# Mutating a nanobody against arsenate reductase

The target is arsenate reductase (glutaredoxin) from Bacteria candidate phyla: MNTEFTLWHNPRCTKSRETLQILKDNNKNPIIREYLKDKPSESEIFNILELLKIDTNNKNEVLTIVRQKEKFWNSENIILSELSAKEIIEKLGEFPKGIQRPICIKNNTIAVIGRPPENILPLL

The starting nanobody, numbered sequentially rather than by an antibody scheme: QVQLVESGGGLVQPGGRLRLSCAASGFTSDIGFVQWYRQSPGTERELVAAIIFQNNATDYGDSVKGRFTISRDNAKTTVYLEMNSLKPEDTATYYCSAYEGKKEYWGRGTQVTVSS

Modelled complex:
């Protein structure tokens, strides 16, 4: 099955739902990746970073997909400023709710974060 | 007040070049991408080029690939369209667009005329 679009989706997130609606309004039927229900592997996280064109050795670039204001960072005693890029990626595997959503993937060749949701329009 | 302003249009001979600018002002949130469209009288608007700010990925309409280049100022308020090897068929009003939230904004356009 050739998959044109995959959406890393949180149904409780307004921007994630709005991004899905844009895909539907443009007659796209994405595969829905509910990454909070089925935790992504480290390999899958590296793949999404490559699709986003994030240099995995560049902390500032990696931080662009981190939900840095999540309260769980503090309750888990994780201080993002003290971590390397590699360590941050490892923490995203341990705590997938720290991953920014939604992520719209086209043809498994490029990805865009739907914030605002309209950022996916050039992929259509 | 949100504004997009195109500039740099004009009259040029076939084979010539122009550089269009799209200056954005008044946006209260980050712009995620800019698109250039063009329209000749009696036709629908045609996508010319797009740049996604997240990763500087670009895309081009088939009729302009290899001749036009979209880029942006790292100060983040101006997007450029470099037009090379211009043809009479490139004659059109060129518009840039961007979103703030769900609302799409357009400039008033700049005229490009390619004629001998």
């Amino acid at each position: 099955m050739n998959t044109e679009f995959t959406l890393w989706h949180n149904p409780r997130c307004t921007k994630s739902r709005e991004t899905l609606q844009i895909l539907k309004d443009n007659n796209k039927n994405p595969i829905i990746r509910e990454y909070l229900k089925d935790k992504p592997s480290e390999s899958e996280i590296f793949n999404i970073l490559e699709l986003l064109k994030i240099d995995t050795n560049n902390k500032n670039e990696v931080l662009t997909i981190v939900r840095q204001k999540e309260k769980f960072w503090n309750s888990e005693n994780i201080i993002l400023s003290e971590l390397s890029a590699k360590e941050i990626i490892e923490k995203l595997g341990e705590f997938p709710k720290g991953i920014q959503r939604p992520i719209c993937i086209k043809n498994n060749t490029i990805a865009v974060i739907g914030r605002p949701p309209e950022n996916i329009l050039p992929l259509l | 007040q949100v504004q997009l302003v195109e500039s740099g249009g004009g009259l040029v001979q076939p084979g010539g070049r122009l550089r269009l600018s799209c200056a954005a002002s008044g946006f209260t949130s980050d712009i995620g991408f800019v698109q250039w469209y063009r329209q000749s009288p009696g036709t629908e608007r045609e996508l010319v080029a797009a740049i996604i700010f997240q990763n500087n990925a670009t895309d081009y309409g088939d009729s302009v690939k290899g001749r036009f280049t979209i880029s942006r100022d790292n100060a983040k308020t101006t997007v450029y369209l470099e037009m090379n090897s211009l043809k009479p068929e490139d004659t059109a009003t060129y518009y840039c667009s961007a979103y703030e939230g769900k609302k799409e904004y357009w400039g008033r356009g700049t005229q490009v005329t390619v004629s001998s």

All structures and binding effects described here are computed, not measured.

## D30E

Q: What happens when the binder's D30, in CDR1, is lengthened to glutamate?

A: D30E is predicted to be tolerated, performing about as well as the start. Neither side chain makes lasting contact with the target, so the extra length probably has nothing to act on. The start remains the running best.

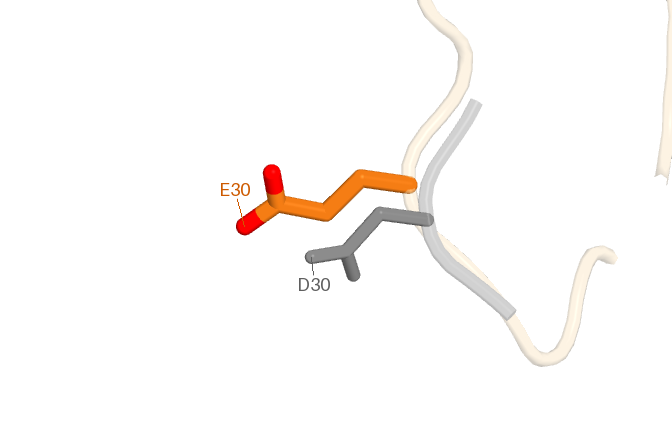
D30E, with no target residue near enough to draw; close-ups show old side chains in gray, new ones in orange and target residues in blue. Each close-up shows one of several predicted models, with close polar atoms joined by dashes; the text goes by what most predictions agree on, which may be fewer bonds.

## F33V

Q: How does the design fare with valine replacing F33 in CDR1?

A: F33V underperforms in silico. The phenylalanine ring lies against the target's helical residues E118, N119, L121 and P122, whereas the valine variant has no reliable predicted placement. Valine is hydrophobic too, but probably too short to cover this patch.

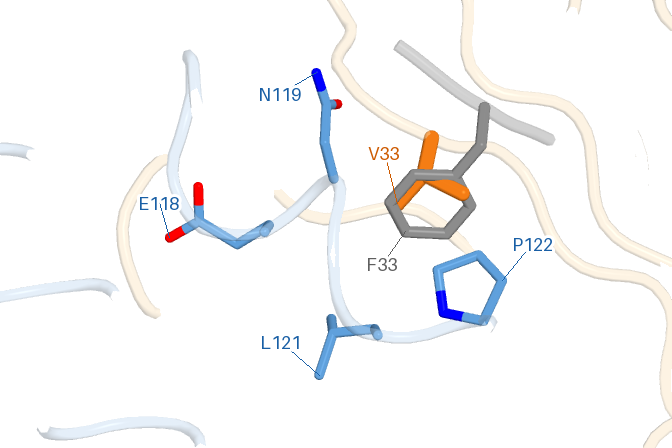
F33V beside target residues E118, N119, L121 and P122.

## N55F

Q: What does N55F do in CDR2?

A: It makes a poorer predicted binder. N55 rests against the target's K53, and with phenylalanine there the complex becomes uncertain. A bulky ring without hydrogen-bonding groups may fit badly where a small amide sat.

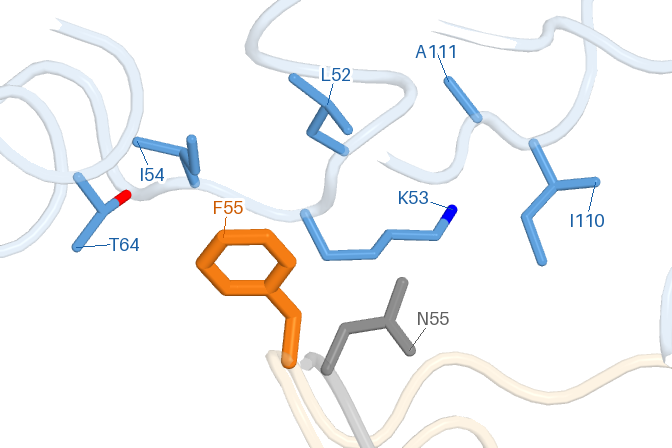
N55F with the target's L52, K53, I54, T64, I110 and A111.

## F33M

Q: What about methionine at binder position 33?

A: F33M is predicted to be damaging, and the binder cannot be placed with confidence. Methionine is longer than valine but flexible, which suggests that the target's patch around L121 and P122 favors a broad, rigid ring.

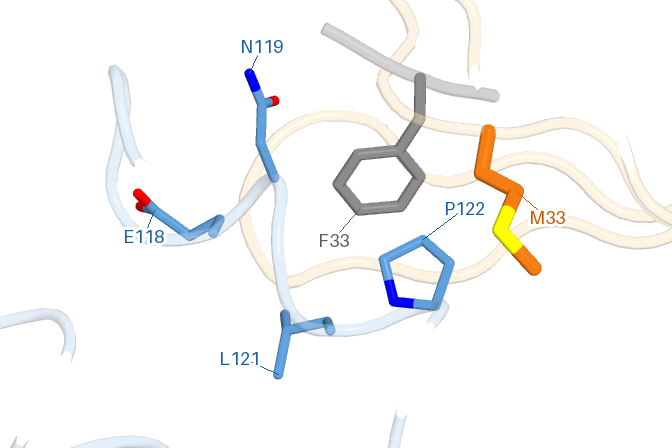
F33M near target residues E118, N119, L121 and P122.

## Q54Y

Q: How does tyrosine compare with Q54 in CDR2?

A: Q54Y is about level in silico, so the running best stands. Glutamine hydrogen-bonds to the backbone of the target's A111 and I113 and leans on V112. Tyrosine keeps the I113 bond and lies against both V112 and I113, apparently a fair trade.

Elsewhere, the binder's A50 meets target P122, its D59 forms a salt bridge with target K106, and its N55 leaves target K53 to hydrogen-bond with the backbone of target L52.

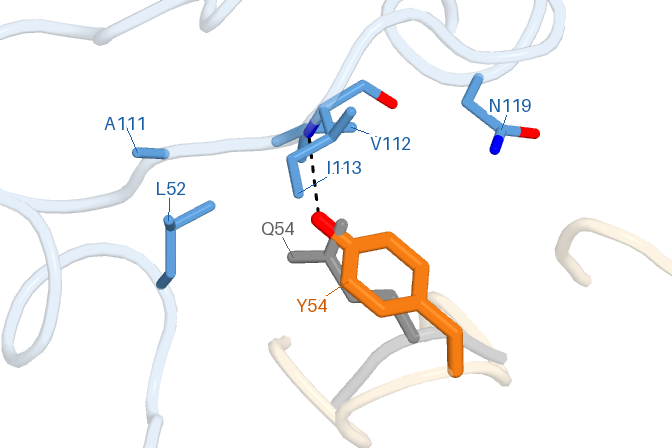
Q54Y among target residues L52, A111, V112, I113 and N119.

## Q54E

Q: And if the binder's Q54 becomes glutamate?

A: The design is a poorer predicted binder, with no dependable binding arrangement. Glutamate has nearly the shape of glutamine, but is charged and cannot donate a side-chain hydrogen bond. That charge may be unwelcome against the backbone and nonpolar side chains of the target's strand.

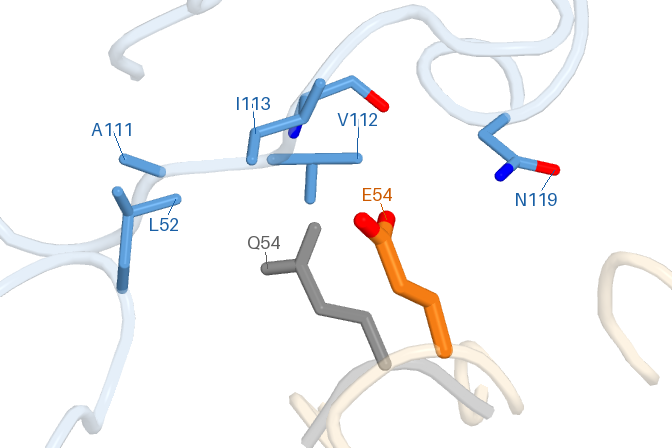
Q54E with the target's L52, A111, V112, I113 and N119.

## K102R

Q: What follows from exchanging K102 in CDR3 for arginine?

A: K102R underperforms the running best in silico. Lysine only grazes the target's E18 and E118, yet the arginine variant's placement is uncertain despite the conserved charge. Such faint contacts do not explain the loss.

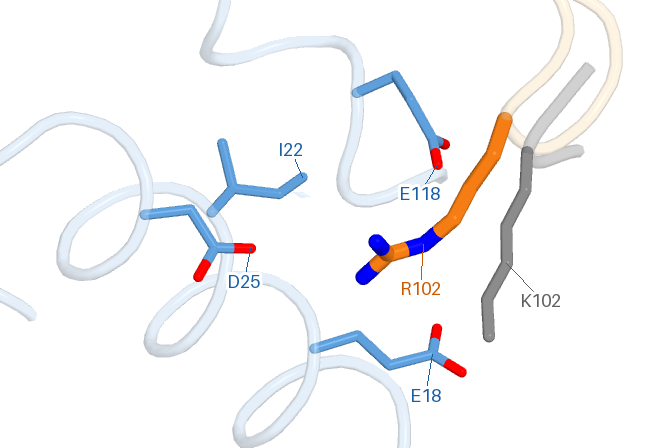
K102R near target residues E18, I22, D25 and E118.

## Q54N

Q: What is the effect of shortening the binder's Q54 to asparagine?

A: Q54N is predicted to be tolerated, without displacing the running best. Asparagine gives up the backbone hydrogen bonds and only brushes the target's I113, R115 and N119. Other binder residues may compensate: A50 reaches target P122, I52 reaches target N119, and N55 bonds to the target's L52 backbone. Meanwhile N55 loses target K53, and Y99 loses target E118.

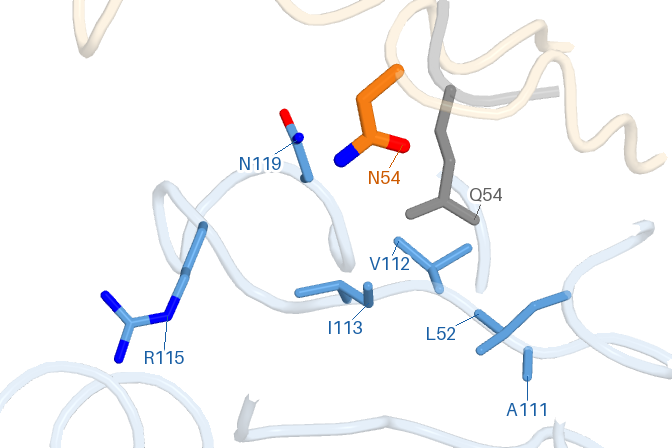
Q54N with target residues L52, A111, V112, I113, R115 and N119.

## K102S

Q: How does serine do at binder position 102?

A: K102S is predicted to be damaging and leaves the complex poorly defined. Serine removes a positive charge near the target's E18 and E118, but arginine kept that charge and also lost ground. Lysine's shape may matter as well.

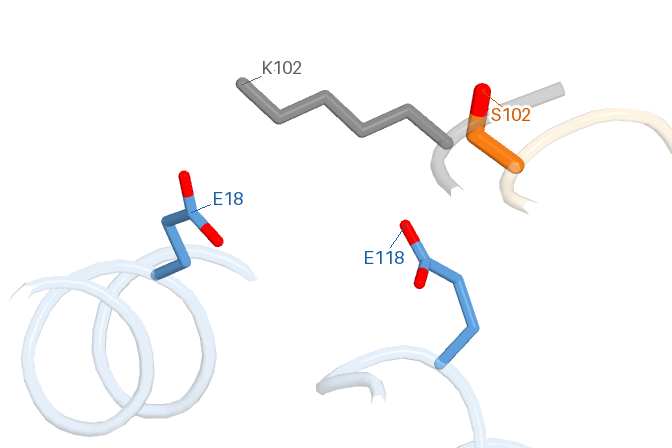
K102S beside the target's E18 and E118.

## F33K

Q: What comes of placing lysine at binder position 33?

A: A poorer predicted binder results, with no trustworthy placement. Lysine could in principle pair with the target's E118, but it replaces the ring covering L121 and P122. As with valine and methionine, losing that flat surface is the likely cost.

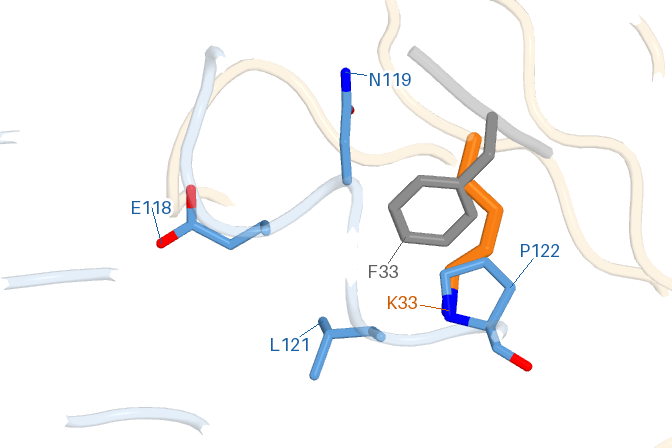
F33K laid onto the earlier design's pose, with target residues E118, N119, L121 and P122.

## S29G

Q: What happens when S29 in CDR1 becomes glycine?

A: S29G outperforms the start in silico by a wide margin and becomes the running best. Neither residue holds a contact with the target. Elsewhere, the binder's A50 meets target P122, N55 bonds to the target's L52 backbone and D59 pairs with target K106, while N55 loses target K53 and Y99 loses target E118.

Much the same shifts accompanied Q54Y without a gain, so they do not explain this result. Glycine may let CDR1 adopt a more suitable backbone shape.

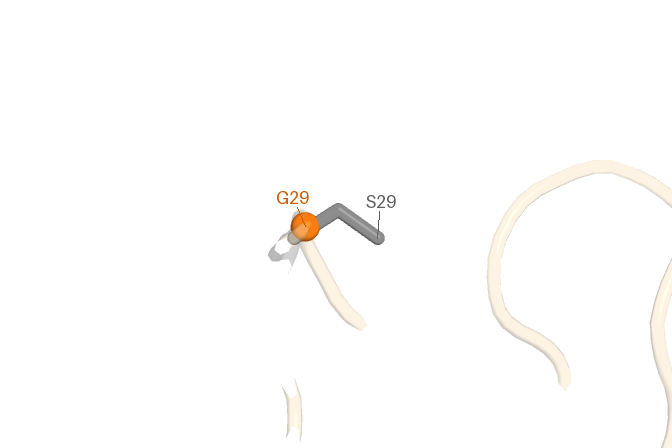
S29G, with the old binder laid onto the new pose and no target residue close enough to draw.

## Y99R/G101E

Q: With G29 in place, what do the CDR3 mutations Y99R/G101E do together?

A: The pair is predicted to be strongly advantageous and is carried forward. Y99 lay against the target's L121, while R99 only skims E118 and L121. G101 grazed target E118, while E101 settles against target P116.

The new P116 contact may help, as may a positive charge near E118. Neither mutation is tested alone, so the credit belongs to the pair.

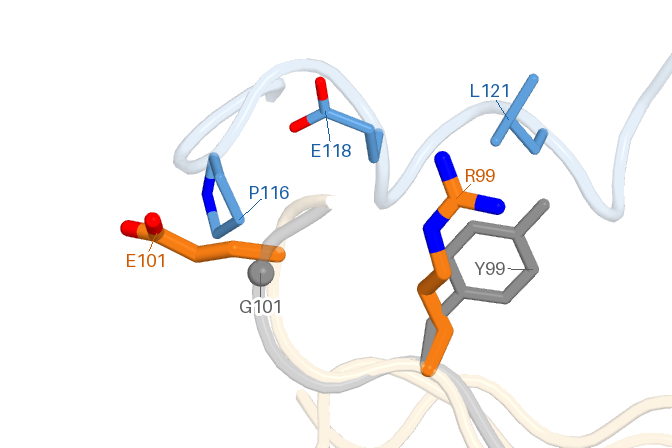
Y99R/G101E with target residues P116, E118 and L121.

## N56Y/E101R

Q: How does N56Y/E101R, spanning CDR2 and CDR3, compare with the running best?

A: It is a far poorer predicted binder. Y56, like the asparagine before it, makes only glancing contact with the target's K53. R101 lets go of target P116 and just brushes E118. Losing P116 may contribute, but the two mutations' effects cannot be separated.

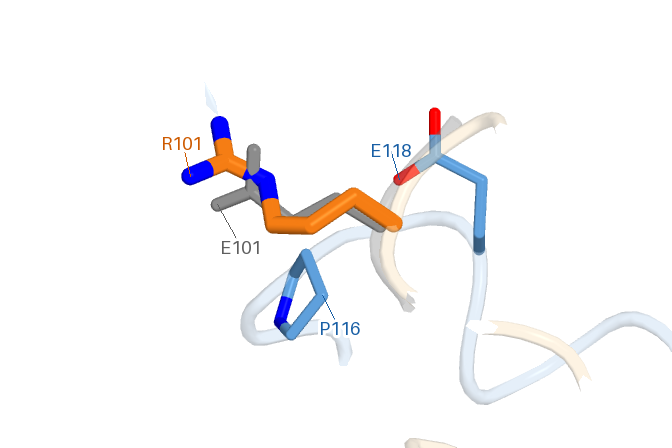
E101R beside the target's P116 and E118.

## A50S

Q: What does a hydroxyl add when A50 in CDR2 becomes serine?

A: A50S is predicted to be advantageous and joins the running best. Alanine sat against the target's P122, which serine touches only lightly, and the salt bridge from binder D59 to target K106 disappears. These contacts do not account for the gain, though they suggest that the bridge is dispensable.

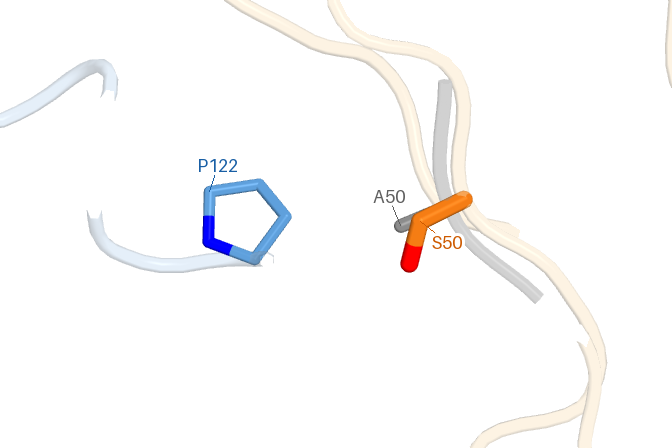
A50S next to target residue P122.

## A57Y/E101R

Q: What if E101R is paired with A57Y in CDR2?

A: A57Y/E101R is about even with the running best in silico and is not kept. Y57 retains alanine's contact with the target's I110 and extends to L123, though binder I52 loses target V112. This time R101 stays against target P116, as glutamate did.

Position 101 can therefore carry either charge in a suitable context, perhaps because the side chain's hydrocarbon stem is what meets the proline. The tyrosine could also be offsetting a cost.

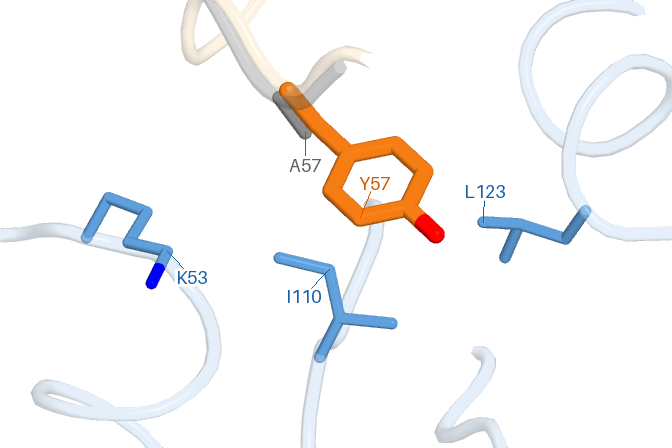
A57Y with the target's K53, I110 and L123.

## Q35D/A57E

Q: How does the design respond to Q35D/A57E, which puts acids in CDR1 and CDR2?

A: It underperforms badly in silico, and its position on the target becomes uncertain. Q35 lightly touched the target's P122, and A57 rested on the target's I110. Charged groups are costly to bury against such nonpolar residues, so either mutation, or both, could be responsible.

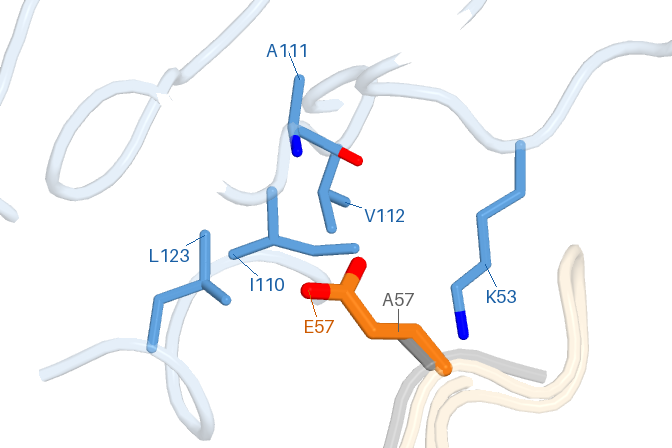
A57E laid onto the earlier design's pose, with target residues K53, I110, A111, V112 and L123.

## K102R with G29, S50, R99 and E101

Q: What does K102R do now that the binder's K102 forms a salt bridge with the target's E118?

A: It is predicted to be severely damaging. Arginine forms the same bridge, so the contacts do not explain the drop. Its broader tip may suit this site less well, in keeping with its earlier result.

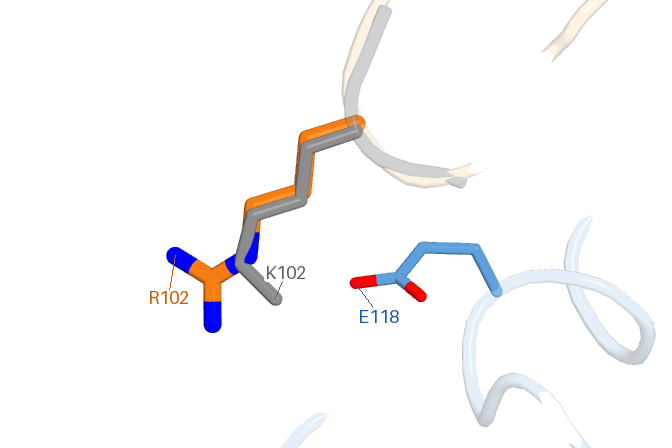
K102R beside target residue E118.

## What the target wants

The best design carries S29G/A50S/Y99R/G101E. It is a far better predicted binder than the start, with a confidently modelled interface.

Its sequence: QVQLVESGGGLVQPGGRLRLSCAASGFTGDIGFVQWYRQSPGTERELVASIIFQNNATDYGDSVKGRFTISRDNAKTTVYLEMNSLKPEDTATYYCSAREEKKEYWGRGTQVTVSS

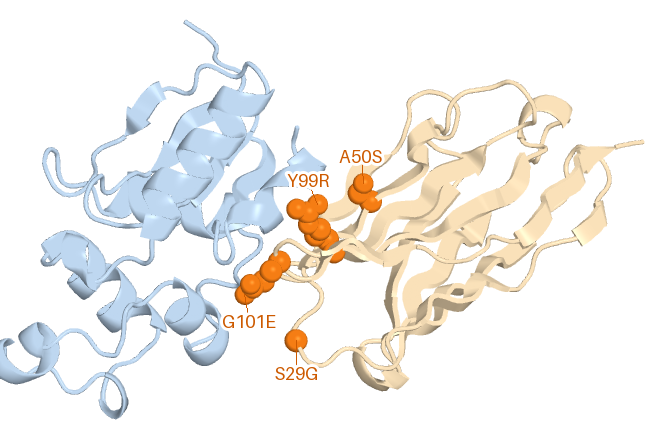
The whole final complex, with the target pale blue, the binder pale orange and side chains that differ from the start as orange spheres.

The predictions favor a binder that covers the target's nonpolar strand and helix residues. Binder F33 lies on target L121 and P122, and its ring is preferred to valine, methionine or lysine. The hydrophobic binder I52 covers target V112, P122 and L123, while A57 meets target I110.

Neutral, hydrogen-bonding side chains suit the neighboring CDR2 positions. Binder Q54 lies against target V112 and I113 and bonds to the I113 backbone, with tyrosine or asparagine tolerated in the starting design. Binder N55 bonds to the backbone of target L52 and A111.

In CDR3, the predictions favor R99 together with E101, whose long side chain reaches target P116, and lysine at 102 to pair with target E118. Glycine at 29 and serine at 50 are also preferred, despite little or no direct contact. They disfavor glutamate at 54, phenylalanine at 55, arginine or serine at 102, and the combinations N56Y/E101R and Q35D/A57E.